Student: A phenylalanine on one strand of the target has antibody side chains gathered all around it. The target is immunity protein 22 of a polymorphic toxin system from Volucribacter amazonae, and the binder is an antibody Fv.

Target sequence: MKTYEYIALSKWNDTPTKEEFLEKIENGYWYKFFSNASQLDLVAEQILEENYIDWDLYDENEDIYIAVKENNSDYWELFLVRAIYQLSTTSEHILCSED

Starting Fv: VH: EVQLVQSGAEVKKPGESLKISCKGSGYDLTRYLVGWVRQMPGKGLEWMGIINMFSSEKRYSPSFQGQVTISADKSISTAYLQWSSLKASDTAMYYCARAGKGTFVLAFWGQGTLVTVSS VL: DIQMTQSPSSLSASVGDRVTITCRASQSVNKDLNWYQQKPGKAPKLLIYAASRLQSGVPSRFSGSGSGTDFTLTISSLQPEDFATYYCQQDDDLPLTFGQGTKVEVK

Predicted complex (target, then binder):
Amino acid sequence: MKTYEYIALSKWNDTPTKEEFLEKIENGYWYKFFSNASQLDLVAEQILEENYIDWDLYDENEDIYIAVKENNSDYWELFLVRAIYQLSTTSEHILCSED
Amino acid sequence: EVQLVQSGAEVKKPGESLKISCKGSGYDLTRYLVGWVRQMPGKGLEWMGIINMFSSEKRYSPSFQGQVTISADKSISTAYLQWSSLKASDTAMYYCARAGKGTFVLAFWGQGTLVTVSS
Amino acid sequence: DIQMTQSPSSLSASVGDRVTITCRASQSVNKDLNWYQQKPGKAPKLLIYAASRLQSGVPSRFSGSGSGTDFTLTISSLQPEDFATYYCQQDDDLPLTFGQGTKVEVK
């Protein structure tokens, strides 16, 4: 159970270069997040799950770059994150021949 | 406008249970963090804990761990603070406060709920 | 846990005075330091966040400075409505912690 920091990089039409990523991260504002997850990739996924509505990232073809680190750490990892959806089904009984 | 509306003042006896509420007025609180702060009469502010309204994950101040329960009902956009057995020392004003997205800054505060516990 | 210590615990001042309140953290909180004002019977009101950023609707006579462990709230020219209790609070990590408060009273 830890506090994390993250930077969400805006959606891009083109993949940024490494230099462009580093510029945004070095000059970016780190936001706070707390989670029971211990792995940075899972934390990045949780961040998108909580923000996809505000970020307008509903489509499985849309993604976002999220840098994540433990709170006050110098070590961060960058992830490409997107929402995915699985088919699920439900049923409602209406009637049977014996009723 | 962002507003937090808390349940009304309570007068209780030691040993009774209590659940007080905090609700976002006119907006959906379920994508935010809600903190609880105690202020004993004539004393300063004490952070009690915080809940992520989306995930239901929570953190307590060590001083309050095991003493209270923080919870949420997402269907009605409401956070709760709860005691199973009140003590006279629980007499205080209790505030809820909402943090902004991606911060722990407590920018928006409820009006407070006064809890009085006496025999 | 990060302990926050305010100084002074109280002070007396007159309208027009420059008022300075300090806050010290037991370890670095970077710029993750907020200031609140509280009047009797009212909820706290956020004045300053991120050490120096003024919350919307707060008069410009309020300013904050500092980083790391030492922080200052300044009221450049005290007004009648500024007699209140002020709290610092770090939000660098959980648990969040408040200073003990500074009461600004009429001289």

What surrounds that ring?

Tutor: That is target F34, met by heavy L33, I50, N52, R59 and F104, and by light L94. The site also includes target K32, on a strand, and the helical acids E50 and D54. Antibody residues are marked heavy or light and numbered sequentially along each chain; the others are the target's. Every structure and binding outcome here is computed, not measured.

Student: What does heavy L33F+E57G do?

Tutor: This variant is predicted to bind more weakly than the start, which remains the incumbent, our best so far. Heavy F33 reaches target K32 as well as F34, but heavy G57 gives up contact with target S35 and a hydrogen bond to the N36 backbone. Either substitution could be responsible.

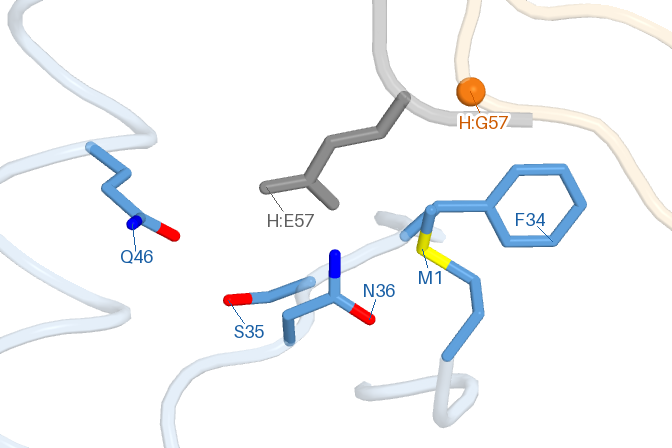
Heavy E57G near target M1, F34, S35, N36 and Q46, with the old side chain gray, the new orange and target residues blue. Only one of the repeated predictions is pictured each time, with dashes for its possible hydrogen bonds; the text follows the consensus of the predictions, so the two can differ.

Student: And heavy F54L?

Tutor: It is predicted to bind more weakly. The ring lies against target E49 and E50, whereas leucine reaches only E50, probably covering less of the helix.

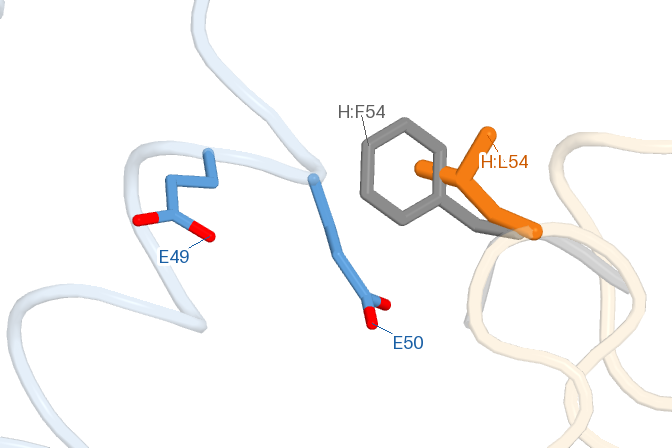
Heavy F54L with target E49 and E50.

Student: How about heavy K58P + light D92N?

Tutor: The pair is predicted to bind more weakly. Light N92 keeps the aspartate's hydrogen bonds but, being neutral, loses its salt bridge to target K32. Heavy position 58 only grazes the target either way, though proline might strain its loop.

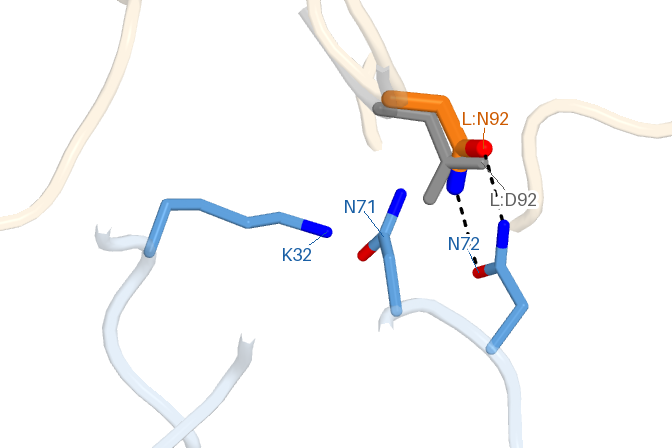
Light D92N with target K32, N71 and N72.

Student: Heavy R59I + light N30H?

Tutor: Predicted binding is about the same, so the incumbent stays. Heavy I59 still covers target M1 and F34 without arginine's hydrogen bond to the S35 backbone. Light H30 rests against target N72 instead of hydrogen bonding to it.

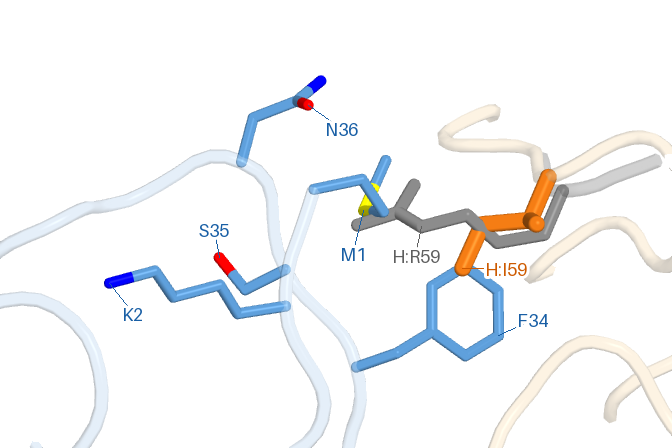
Heavy R59I with target M1, F34, S35 and N36.

Student: What happens with heavy F54G?

Tutor: The Fv is predicted to bind more weakly. Contact with target E49 and E50 disappears at this position, again suggesting that the ring is useful in the starting design.

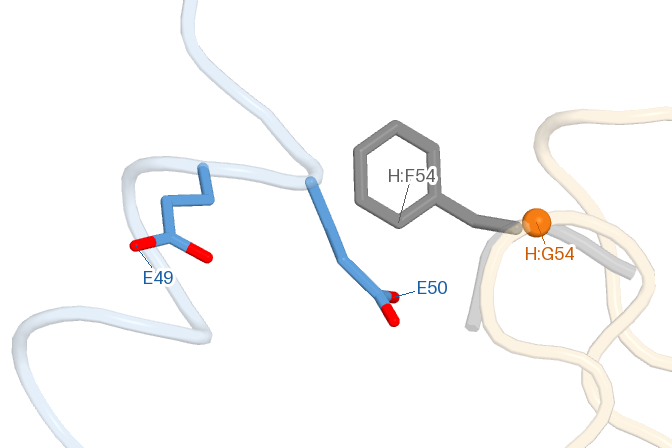
Heavy F54G with target E49 and E50.

Student: And heavy N52R+V105I?

Tutor: This variant is predicted to bind more tightly and becomes the incumbent. Heavy N52 touches target F34 and hydrogen bonds to E50. The longer, positive arginine lies along target F33, F34 and E50, bonds to the F34 backbone and forms a salt bridge with E50. Heavy position 105 makes no lasting contact either way, so arginine is the likelier cause, though it is not isolated.

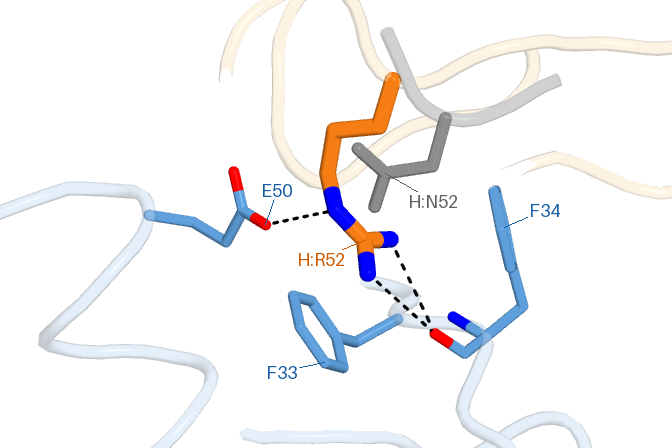
Heavy N52R with target F33, F34 and E50.

Student: From there, heavy R31K+F104L?

Tutor: It is predicted to bind much more weakly. Heavy K31 preserves the salt bridge to target D54. Heavy F104 spans target T3, K32 and F34, while leucine retains only F34, so suspicion falls on the missing ring.

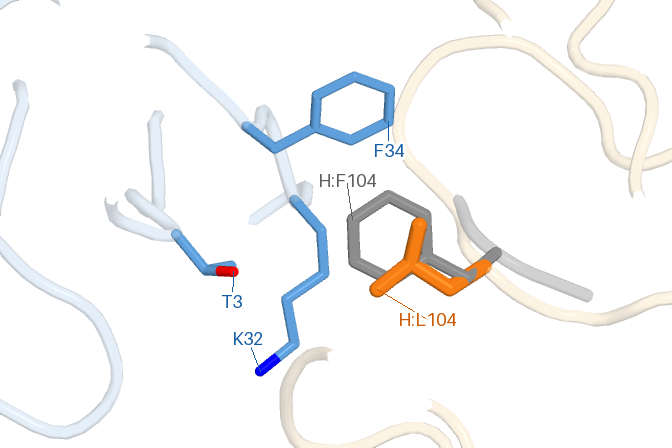
Heavy F104L with target T3, K32 and F34.

Student: What about heavy R59G+G100L?

Tutor: Predicted to bind more tightly, this becomes the incumbent. Glycine sheds most of arginine's contact with target M1 and F34 and its bond to N36, while heavy E57 settles against target S35 and N36. Heavy position 100 has no stable target contact before or after. The loops may be readjusting, but neither substitution can take the credit alone.

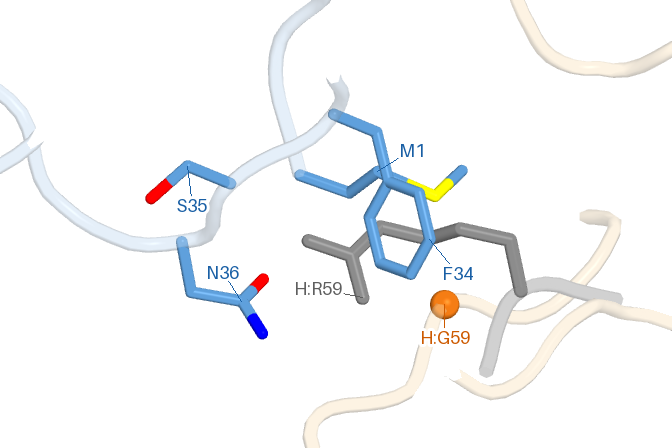
Heavy R59G with target M1, F34, S35 and N36.

Student: Heavy R31E+T103D?

Tutor: Predicted binding is essentially unchanged, and the incumbent holds. Heavy E31 replaces a salt bridge to target D54 with a nearby like charge, and heavy position 103 still just brushes target K32. That bridge may be dispensable, or renewed contact between heavy F54 and the helix may compensate.

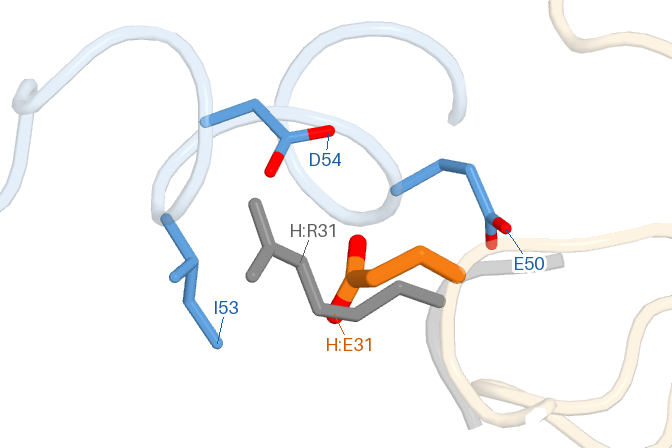
Heavy R31E with target E50, I53 and D54.

Student: And heavy L33Q + light D32N?

Tutor: Again the prediction is about level, so neither is kept. Heavy Q33 touches target F34 as leucine does. Light N32 loses a salt bridge to target K32, a loss perhaps offset by new contacts elsewhere.

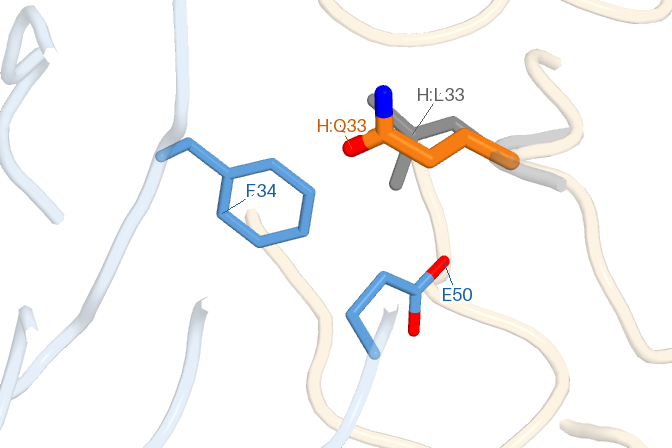
Heavy L33Q with target F34 and E50.

Student: What does heavy R52D + light D92Q do?

Tutor: That variant is predicted to bind far more weakly. Heavy D52 loses target F33 and the F34 backbone bond, and puts negative charge beside E50. Light Q92 forfeits the salt bridge to target K32. Both plausibly spoil the charge match.

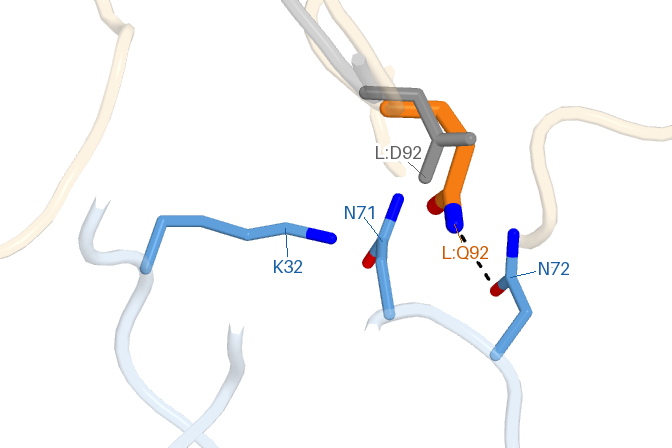
Light D92Q with target K32, N71 and N72.

Student: Heavy R52S+K101Y?

Tutor: This too is predicted to bind much more weakly. Serine keeps only a contact with target F34 from arginine's network. Tyrosine trades lysine's salt bridges with target E50 and D54 for hydrogen bonds to Y6 and N51. Removing both positive charges probably suits the acidic helix poorly.

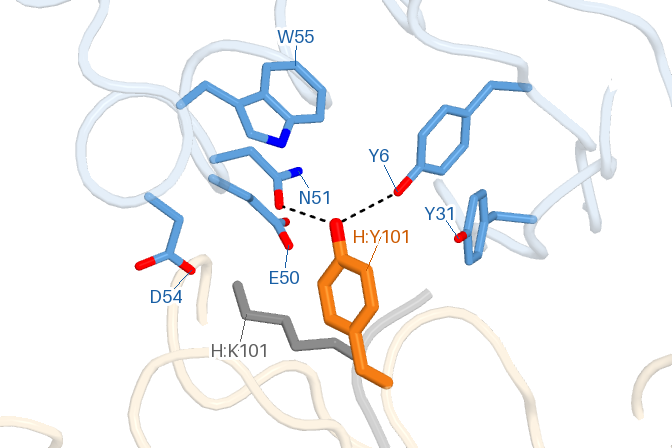
Heavy K101Y with target Y6, E50, N51 and D54.

Student: How about light R53N?

Tutor: It is predicted to bind more tightly and takes over as incumbent. Neither side chain engages the target consistently, so the contacts do not explain the gain.

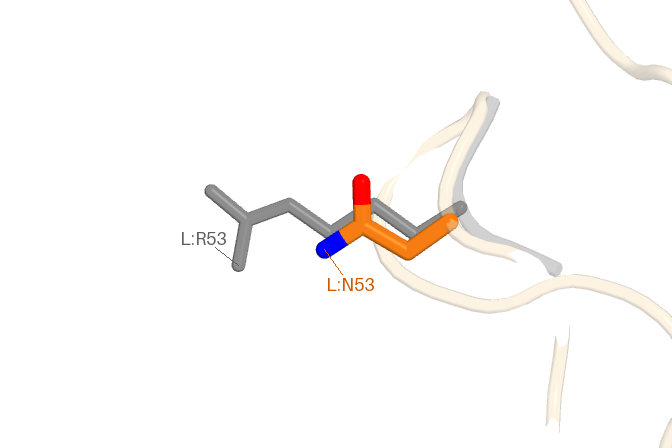
Light R53N, with no target residue close enough to draw.

Student: And light L94W?

Tutor: With tryptophan, the Fv is predicted to bind far more weakly. Contacts with target M1 and F34 persist and a backbone bond to T3 appears, but heavy G102 loses its backbone pairing with target K32, and heavy E57 a bond to target N36. The bulkier ring may push the interface out of register.

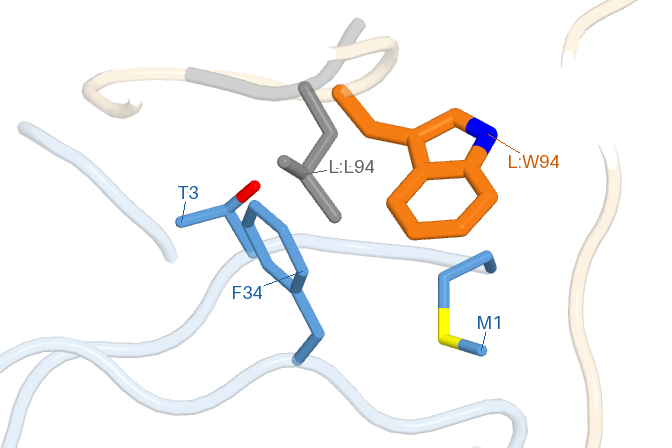
Light L94W with target M1, T3 and F34.

Student: Heavy R31G + light D92E?

Tutor: The combination is predicted to bind more weakly. Glycine abandons target I53 and D54, while light E92 keeps the bridge to target K32. Heavy K101 also loses its bridge to target E50. Since the heavy R31E variant tolerates losing both those bridges, glycine's flexibility or the longer light-chain acid may matter instead.

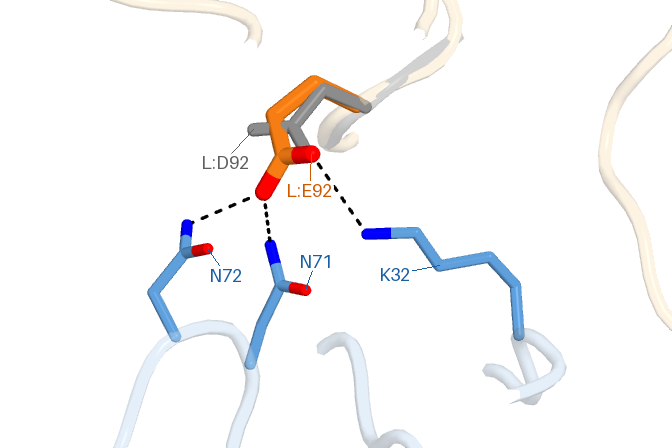
Light D92E with target K32, N71 and N72.

Student: What about heavy F104H?

Tutor: It is predicted to bind much more weakly. Histidine keeps target K32 and F34 but loses T3 and F33, and several contacts elsewhere slip. This lone substitution suggests that a smaller, more polar ring cannot replace phenylalanine here.

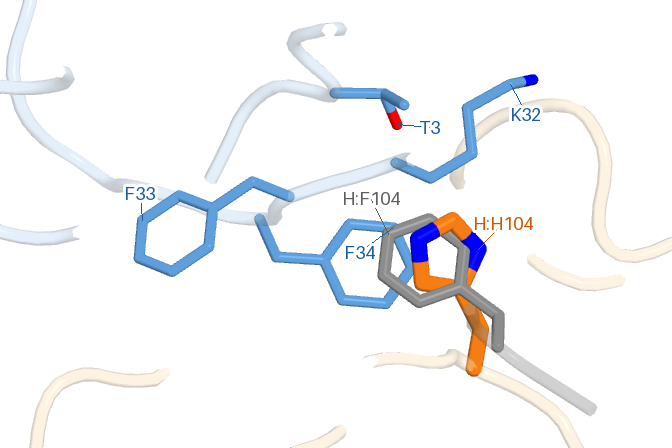
Heavy F104H with target T3, K32, F33 and F34.

Student: Which design comes out best overall?

Tutor: The one carrying heavy N52R+R59G+G100L+V105I and light R53N. It is predicted to bind far more tightly than the start, with a confidently modelled interface.

Final Fv: VH: EVQLVQSGAEVKKPGESLKISCKGSGYDLTRYLVGWVRQMPGKGLEWMGIIRMFSSEKGYSPSFQGQVTISADKSISTAYLQWSSLKASDTAMYYCARALKGTFILAFWGQGTLVTVSS VL: DIQMTQSPSSLSASVGDRVTITCRASQSVNKDLNWYQQKPGKAPKLLIYAASNLQSGVPSRFSGSGSGTDFTLTISSLQPEDFATYYCQQDDDLPLTFGQGTKVEVK

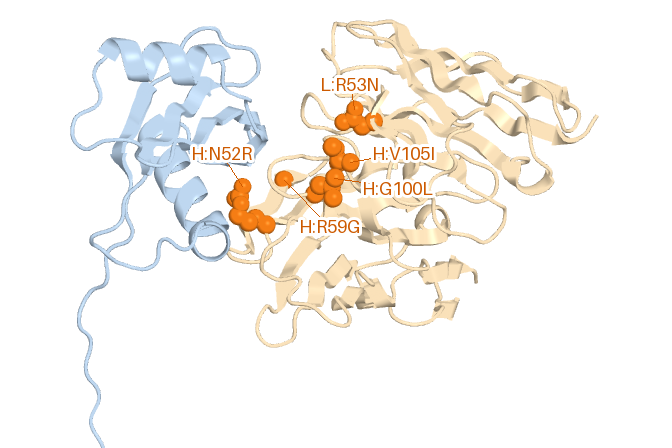
The final complex, with the target pale blue, the binder pale orange and side chains that differ from the start as orange spheres.

Student: So what does this target want from a binder?

Tutor: The predictions favor a snug, largely hydrophobic surround for target F34, especially phenylalanine at heavy 104 and leucine at light 94, with heavy G102 paired to the target K32 backbone. They favor long positive side chains toward the acidic helix: heavy R52 at target E50, and heavy K101 at target E50 and D54. Light D92 appears to suit target K32, although the evidence for all these charges comes from paired substitutions.

Heavy 33 and 59 and light 32 seem more forgiving. The predictions argue against leucine or histidine at heavy 104, tryptophan at light 94, short or acidic replacements for heavy R52 and, at least in the starting design, trimming heavy F54.